Student: What is the target, and where does the binder sit?

Tutor: It is a bacterial SCP2 domain-containing protein. The binder, a nanobody, is modelled against a largely helical surface with an adjoining strand and loop. All structures and binding outcomes here are computed, not measured.

Student: Both chains are numbered sequentially, without an antibody scheme.

Target: METHMSDINECLKAANDFKDKMNDNLKVRKLLKRWNPLIHFDTRDSDIKLSFGMSGGMAVSVESGHVGNAELTVTFPTAKDLVDMFYGKLDPTPMYLSGDILVKGHQADVIKLDAITMIIWPEK

Starting nanobody: QVQLVESGGGVVQPGRSLRLSCAASGSGSILLSVGWYRQAPGKQRELVASIRAISGITNYADSVKGRFTISRDNSKNTMYLQMNSLKPEDTAVYYCYALYLISSPNGYITFRAYWGQGTQVTVSS

Folding the sequences together gives this model.
């Protein structure tokens, strides 16, 4: 079994599920209507690269590879971490504390991305 | 630059309650989250509860859901952990933390955590 192929497919599925969930959320659309980033995601344990495009508070593209020039690049240790982030299952606090998540971009963009995951996958 | 001081720990019987406080002073860049970790003897430090600073969303370890409540009073720059229905398994040193997001000149973002010194909670039967 090729674990690498499964990891790519799981990350793409997770990214598209995140996109669909986000686009169904009116709070996200309202809060982020002027935020139009291109975001690159990648992993350190495998050669997974994704591009996630947003316009008007909506996710408009999910593409394999790093396309274009991203405003924000987020690197996770593993493919599982990236999948868990998209499903709101990742507890990022230990990883922030250890420096396992690497981020390039502006602080405000990181905060907006972090907020989206908490808004669309809430536990009230 | 940021100092955290815990209080409210102690020795209690099972089934009782305690309220921990964490007072913050000073300032950092952008606050991302605050919360509580605990460490029992011979165990790894584990996240107990957290609050996202901007969204206000809370997160709890499965072992404390329904029993513990984290809250924050921004006017006092203080957060609290209400611990109800305490069990011997909750015995640990409890540490508060504040996690900040800091930009560097090279465009990378780093995360900086400040920790309290810890307060002992002992639940004995």
């Amino acid at each position: 079994m090729e674990t690498h192929m499964s990891d790519i497919n799981e990350c793409l599925k997770a990214a598209n599920d995140f996109k669909d969930k986000m686009n169904d959320n009116l709070k996200v659309r309202k809060l982020l209507k002027r935020w139009n980033p291109l975001i690159h995601f990648d992993t350190r344990d495998s050669d997974i690269k994704l591009s996630f495009g947003m316009s008007g508070g909506m996710a408009v593209s999910v593409e394999s590879g790093h396309v274009g020039n991203a405003e924000l690049t987020v690197t996770f240790p593993t493919a599982k971490d990236l999948v868990d982030m998209f499903y709101g299952k990742l507890d990022p606090t230990p990883m922030y504390l250890s420096g396992d998540i690497l981020v390039k971009g502006h602080q405000a963009d990181v905060i907006k991305l972090d907020a989206i995951t908490m808004i669309i996958w809430p536990e009230k | 630059q940021v100092q955290l001081v815990e209080s409210g720990g102690g020795v209690v019987q099972p089934g009782r309650s305690l309220r921990l406080s964490c007072a913050a002073s000073g300032s950092g860049s952008i606050l991302l989250s605050v919360g509580w970790y605990r460490q029992a003897p011979g165990k790894q430090r584990e996240l107990v509860a957290s609050i996202r600073a901007i969204s206000g969303i809370t997160n709890y370890a499965d072992s404390v859901k329904g029993r513990f409540t984290i809250s924050r009073d921004n006017s006092k720059n203080t957060m609290y952990l209400q611990m109800n229905s305490l069990k011997p398994e909750d015995t640990a040193v409890y540490y508060c933390y504040a996690l900040y997001l800091i930009s560097s000149p090279n465009g990378y973002i780093t995360f900086r955590a400040y920790w309290g010194q810890g307060t002992q909670v002992t639940v004995s039967s």

The first mutant combines L32K, I102T and I109Y. Binder Leu32 in CDR1 touches target Tyr96. In CDR3, Ile102 grazes target Gln107, while Ile109 pairs backbones with target Val103 and contacts Gly105, Gln107 and Val110. Is it a stronger or weaker binder than the start?

Tutor: Weaker, by prediction, with no reliable pose. Losing hydrophobic packing may matter, but the edits cannot be separated.

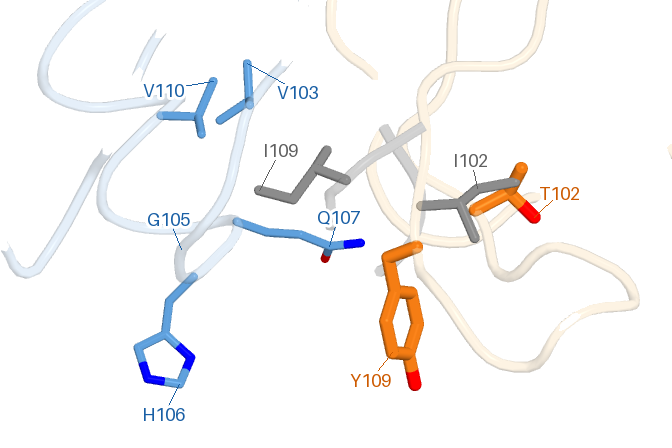
I109Y and I102T on the earlier pose, with old side chains gray, new ones orange, and target residues including Val103 and Gln107 blue. The close-ups each come from a single predicted structure, whose polar contacts are dashed; the discussion ignores those that don't recur across predictions.

Student: Binder Gly107 makes a backbone hydrogen bond with target Gly105. Is G107T worth synthesizing for tighter binding?

Tutor: No, it is predicted to bind worse, and its placement is uncertain. The loop may need a backbone shape that glycine adopts easily.

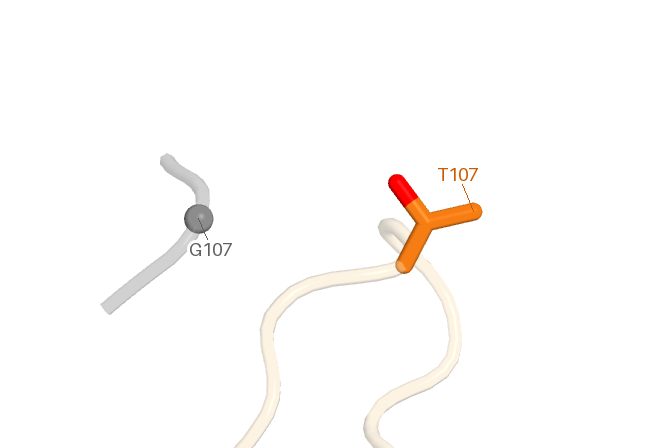
G107T laid onto the earlier pose.

Student: Does G107D, at that same hydrogen-bonded glycine, improve binding, or is it a liability?

Tutor: It's a predicted liability, again without a dependable pose. Two different side chains losing suggests the cost lies in giving up glycine.

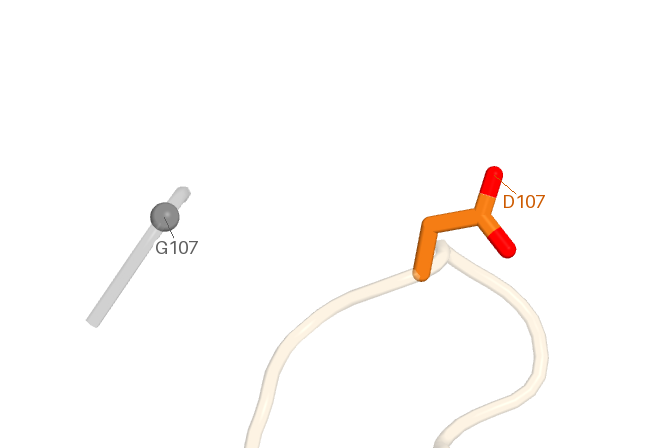
G107D laid onto the earlier pose.

Student: Is I109P, at the binder isoleucine paired with target Val103, a neutral change?

Tutor: No, it's modelled as detrimental. No clear pose emerges, but proline lacks a backbone NH and probably disrupts that pairing.

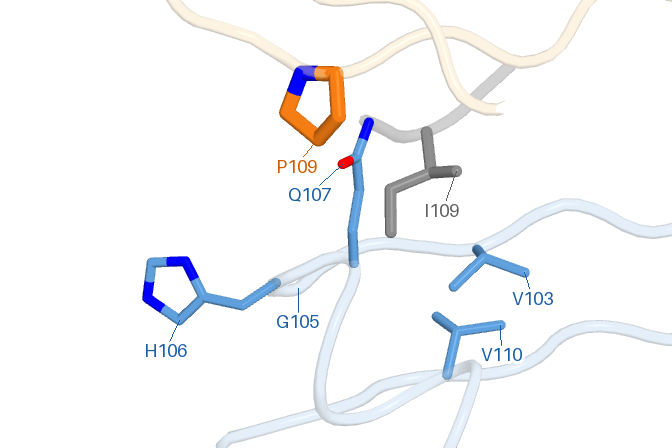
I109P on the earlier pose, near target Val103, Gly105 and Val110.

Student: Binder Ser29 brushes target Gln107, Gly107 bonds to target Gly105, and Tyr108 rests on target Lys104. Comment on whether S29A, G107S and Y108R together favour binding.

Tutor: They are expected to disfavour it, leaving the pose unresolved. Replacing glycine is again a suspect, though not isolated here. The start remains the incumbent.

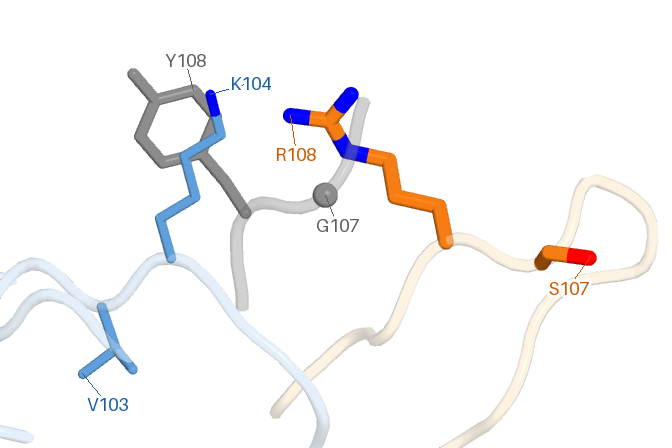
Y108R and G107S on the earlier pose, with target Val103 and Lys104.

Student: What is your best estimate for L32F, where the binder's leucine meets target Tyr96: does it strengthen, weaken or preserve binding?

Tutor: Strengthens greatly, by this estimate, making it the incumbent. Phenylalanine keeps target Tyr96 and reaches Asp114, although contacts elsewhere with target Ile111, Leu97 and Pro92 drop away. The larger ring may fill this space better.

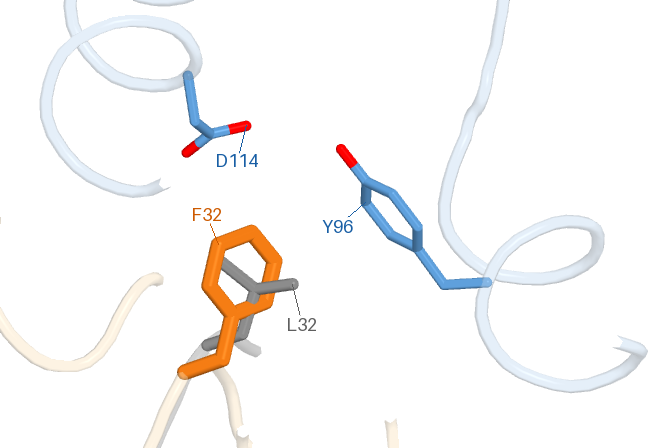
L32F beside target Tyr96 and Asp114.

Student: Binder Tyr108 lies against target Lys104, and CDR3's Ala113 against target Leu97. Is Y108N with A113Y stronger or weaker than the incumbent?

Tutor: Far weaker in the prediction, with no trustworthy pose. Tyrosine might crowd alanine's small space, but either edit could be responsible.

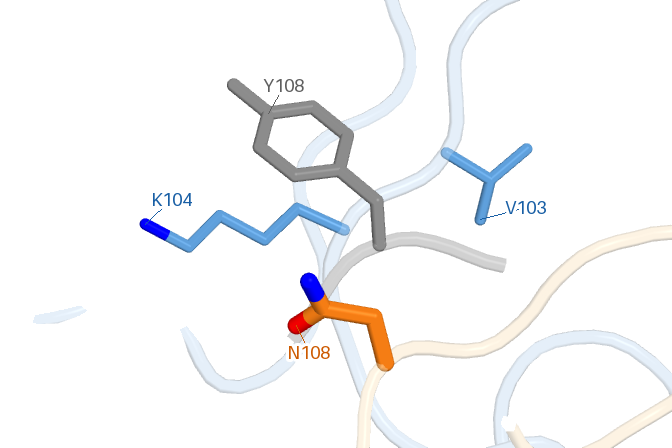
Y108N on the earlier pose, with target Val103 and Lys104.

Student: Binder Ile30 in CDR1 touches target Gln107, to which CDR3's Ser103 hydrogen-bonds. Is I30Y with S103N worth synthesizing?

Tutor: Probably not; predicted binding looks unchanged, so the incumbent stays. Asparagine keeps the hydrogen bond, tyrosine adds target Ala108 and Ile111, and the framework gains contacts. The extra contact brings no evident benefit.

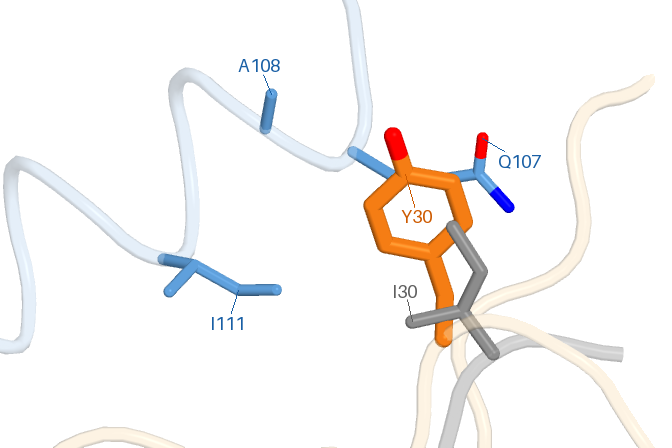
I30Y with target Gln107, Ala108 and Ile111.

Student: In CDR2, Ile54 contacts target Ile111, and Ser55 has no consistent partner. Do I54L and S55T improve binding, or are they a liability?

Tutor: They improve predicted binding and join the incumbent. Leucine retains target Ile111, while threonine reaches Ala115 and Ile119. Binder Ile30 regains target Ile111, and binder Ile57 adds target Ile119. Threonine's methyl plausibly suits this nonpolar helix face, though neither edit is tested alone.

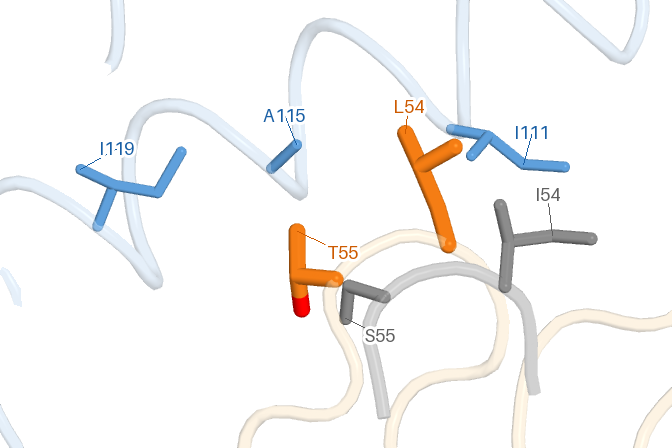
I54L and S55T with target Ile111, Ala115 and Ile119.

Student: Binder Ile30 now touches target Gln107 and Ile111. Is I30L neutral?

Tutor: Yes, neutral as modelled, and not adopted. Leucine keeps both partners, as might be expected of an isomer, while binder Phe111 loses target Val103.

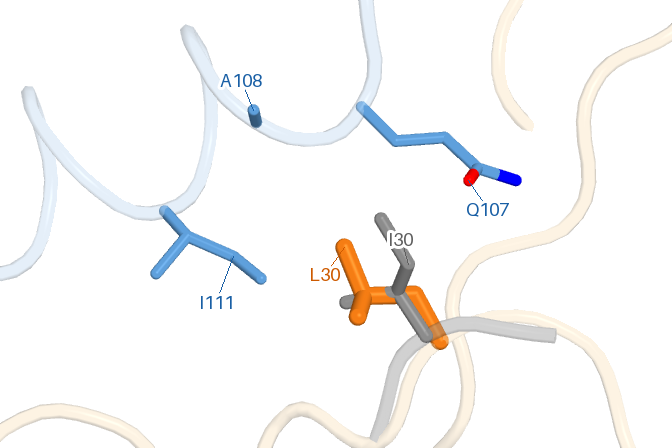
I30L with target Gln107, Ala108 and Ile111.

Student: Binder Phe32 sits against target Tyr96 and Asp114. Comment on whether reverting it, F32L, favours or disfavours binding.

Tutor: It does neither, by prediction, so phenylalanine stays. Leucine now reaches target Tyr96, Ile111 and Asp114. Perhaps the CDR2 edits seat the binder so that the ring's earlier advantage fades.

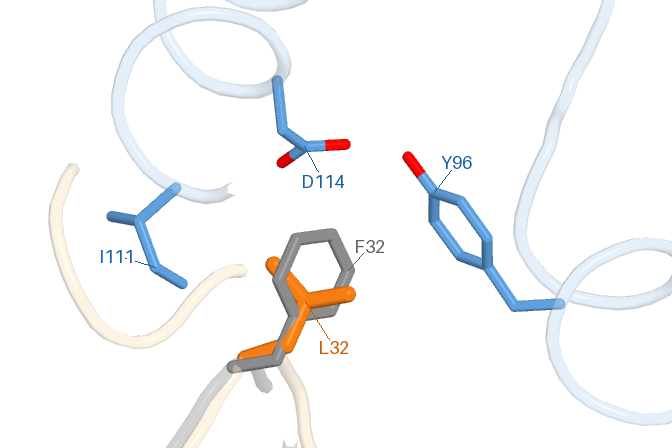
F32L with target Tyr96, Ile111 and Asp114.

Student: CDR3's Leu99 contacts target Leu97. What is your best estimate for L99I?

Tutor: It strengthens binding, by this estimate, and is carried forward. Isoleucine keeps that contact. Binder Arg52 gains a hydrogen bond to target Thr93, and binder Phe111 trades target Val103 for Leu97. Branching nearer the backbone may adjust the neighbours' fit.

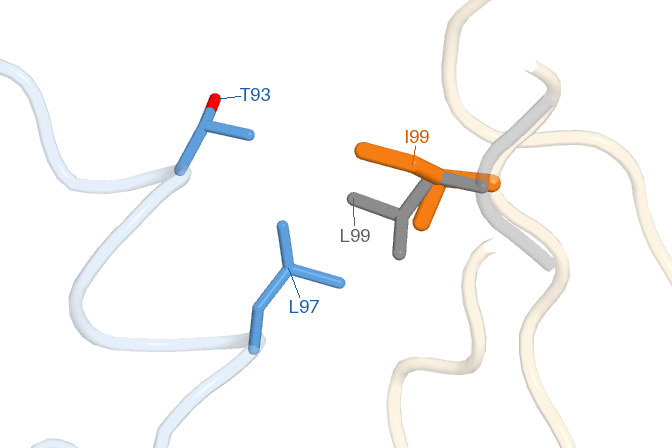
L99I with target Thr93 and Leu97.

Student: Binder Ser104 in CDR3 has no regular target contact. Is the S104L mutant stronger or weaker?

Tutor: Neither; it is predicted to bind equivalently and is set aside. Leucine also finds no lasting partner, which probably explains it. Binder Phe111 loses target Val110 without apparent cost.

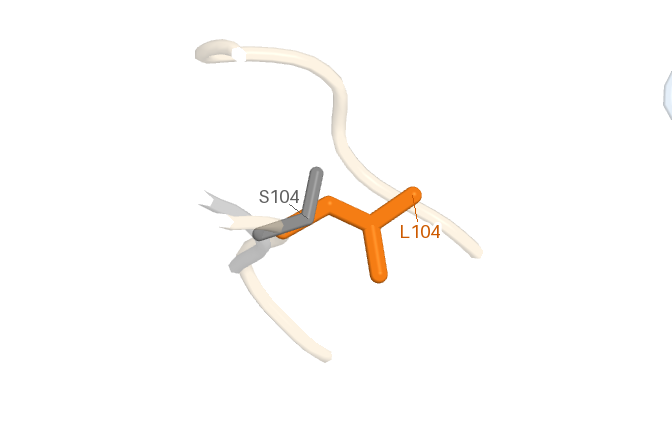
S104L in the binder.

Student: Binder Ser29 and the backbone of Leu101 hydrogen-bond to target Gln107, while binder Ile30 and Leu101 both touch target Gln107 and Ile111. Is a mutant with S29G, I30L and L101A worth synthesizing?

Tutor: Yes, likely: predicted binding improves, and it becomes the incumbent. Both hydrogen bonds go, glycine has no steady partner, and alanine only grazes the target. Binder Leu30 adds target Ala108, Phe32 adds target Ile111, and Leu54 adds target Lys112, while Ile109 loses target Val110. Smaller side chains may let the loops settle against the helix, but no single edit earns the credit.

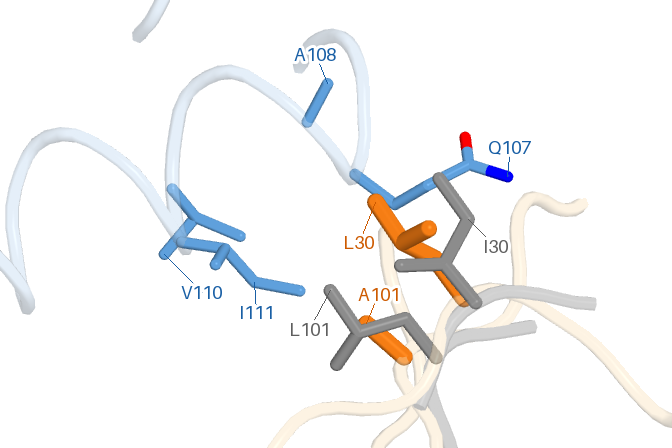
I30L and L101A with target Gln107, Ala108, Val110 and Ile111.

Student: Binder Leu54 rests on target Ile111 and Lys112. Does L54F improve binding, or is it a liability?

Tutor: Neither; it's computed as neutral, so leucine stays. The ring adds the target's Leu31, Leu32 and Ala115, and the contacts don't explain why that gains nothing.

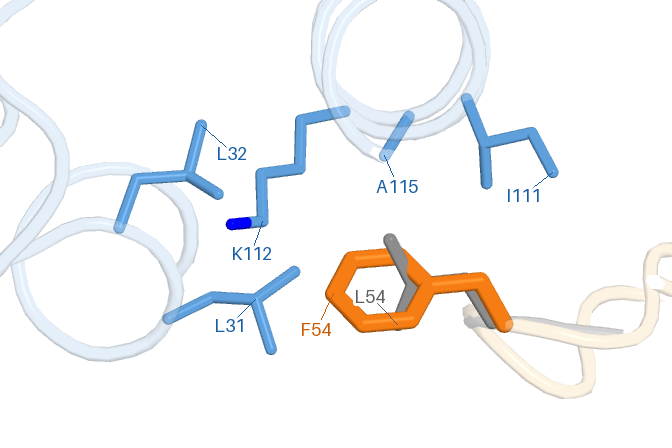
L54F with target Leu31, Leu32, Ile111, Lys112 and Ala115.

Student: Binder Tyr108 still leans on target Lys104. Is Y108N alone a neutral change?

Tutor: Yes, predicted neutral, and not kept. Asparagine only skims target Val103 and Lys104, so the ring seems dispensable. That points to A113Y in the earlier pair, although the incumbent has since changed.

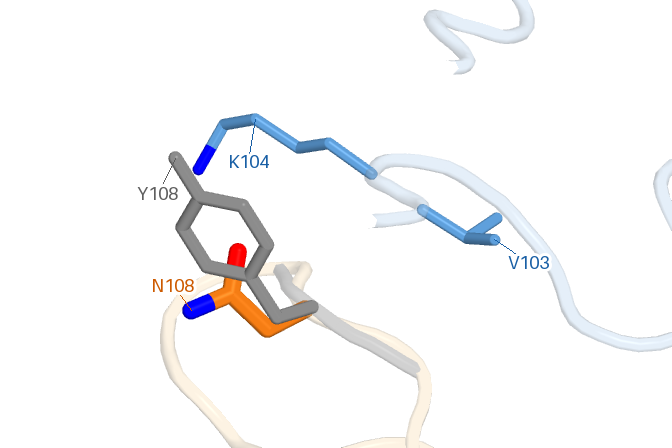
Y108N with target Val103 and Lys104.

Student: Binder Leu30 meets target Gln107, Ala108 and Ile111. Comment on whether L30M favours or disfavours binding.

Tutor: It does neither in the model, and the incumbent stands. Methionine touches the same residues, suggesting this spot accepts various hydrophobic shapes.

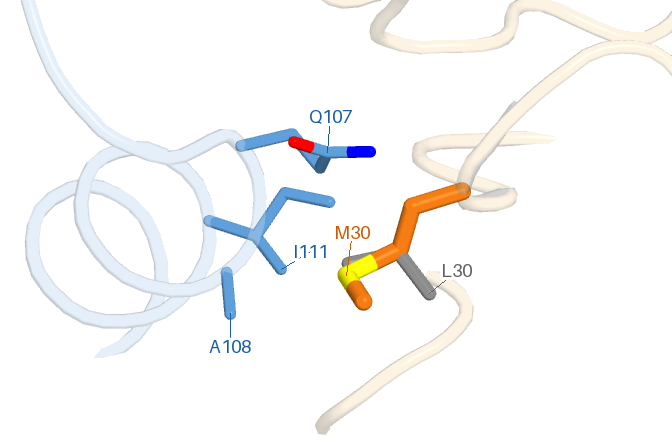
L30M with target Gln107, Ala108 and Ile111.

Student: Which design is best overall?

Tutor: The one carrying S29G, I30L, L32F, I54L, S55T, L99I and L101A. It is predicted to bind far better than the start, with a confidently modelled interface.

Final nanobody: QVQLVESGGGVVQPGRSLRLSCAASGSGGLLFSVGWYRQAPGKQRELVASIRALTGITNYADSVKGRFTISRDNSKNTMYLQMNSLKPEDTAVYYCYAIYAISSPNGYITFRAYWGQGTQVTVSS

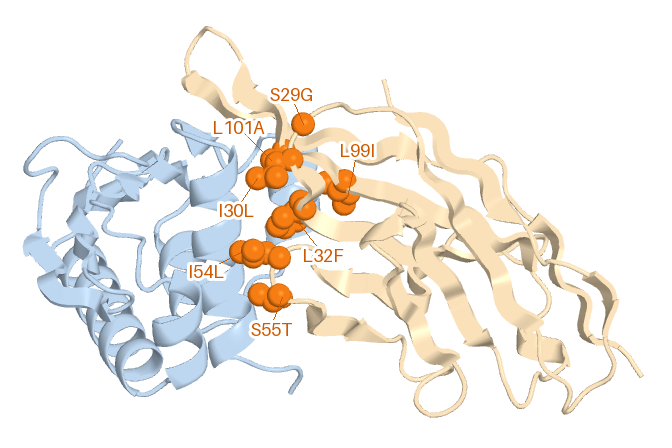
The final complex, with the target pale blue, the binder pale orange, and side chains that differ from the start as orange spheres.

Student: What does this target want from a binder?

Tutor: The predictions favour hydrophobic cover over its helices. Binder Leu30, Phe32 and Leu54 surround target Ile111, though other sizeable hydrophobic residues can serve, depending on context. Binder Thr55 and Ile57 cover target Ile119, while branched Ile99 and aromatic Phe111 meet target Leu97. Binder Arg52 supplies a salt bridge to target Asp114 and a hydrogen bond to Thr93, and a small polar residue at binder position 103 bonds to target Gln107. Small residues at binder positions 29 and 101 are favoured in combination with Leu30.

They also favour keeping binder Gly107 and Ile109, whose backbones pair with target Gly105 and Val103. They argue against replacing that glycine or putting proline at binder position 109 and, less certainly, against charge at 32 or bulk at 113. Enlarging a side chain just to add contacts does not reliably improve predicted binding.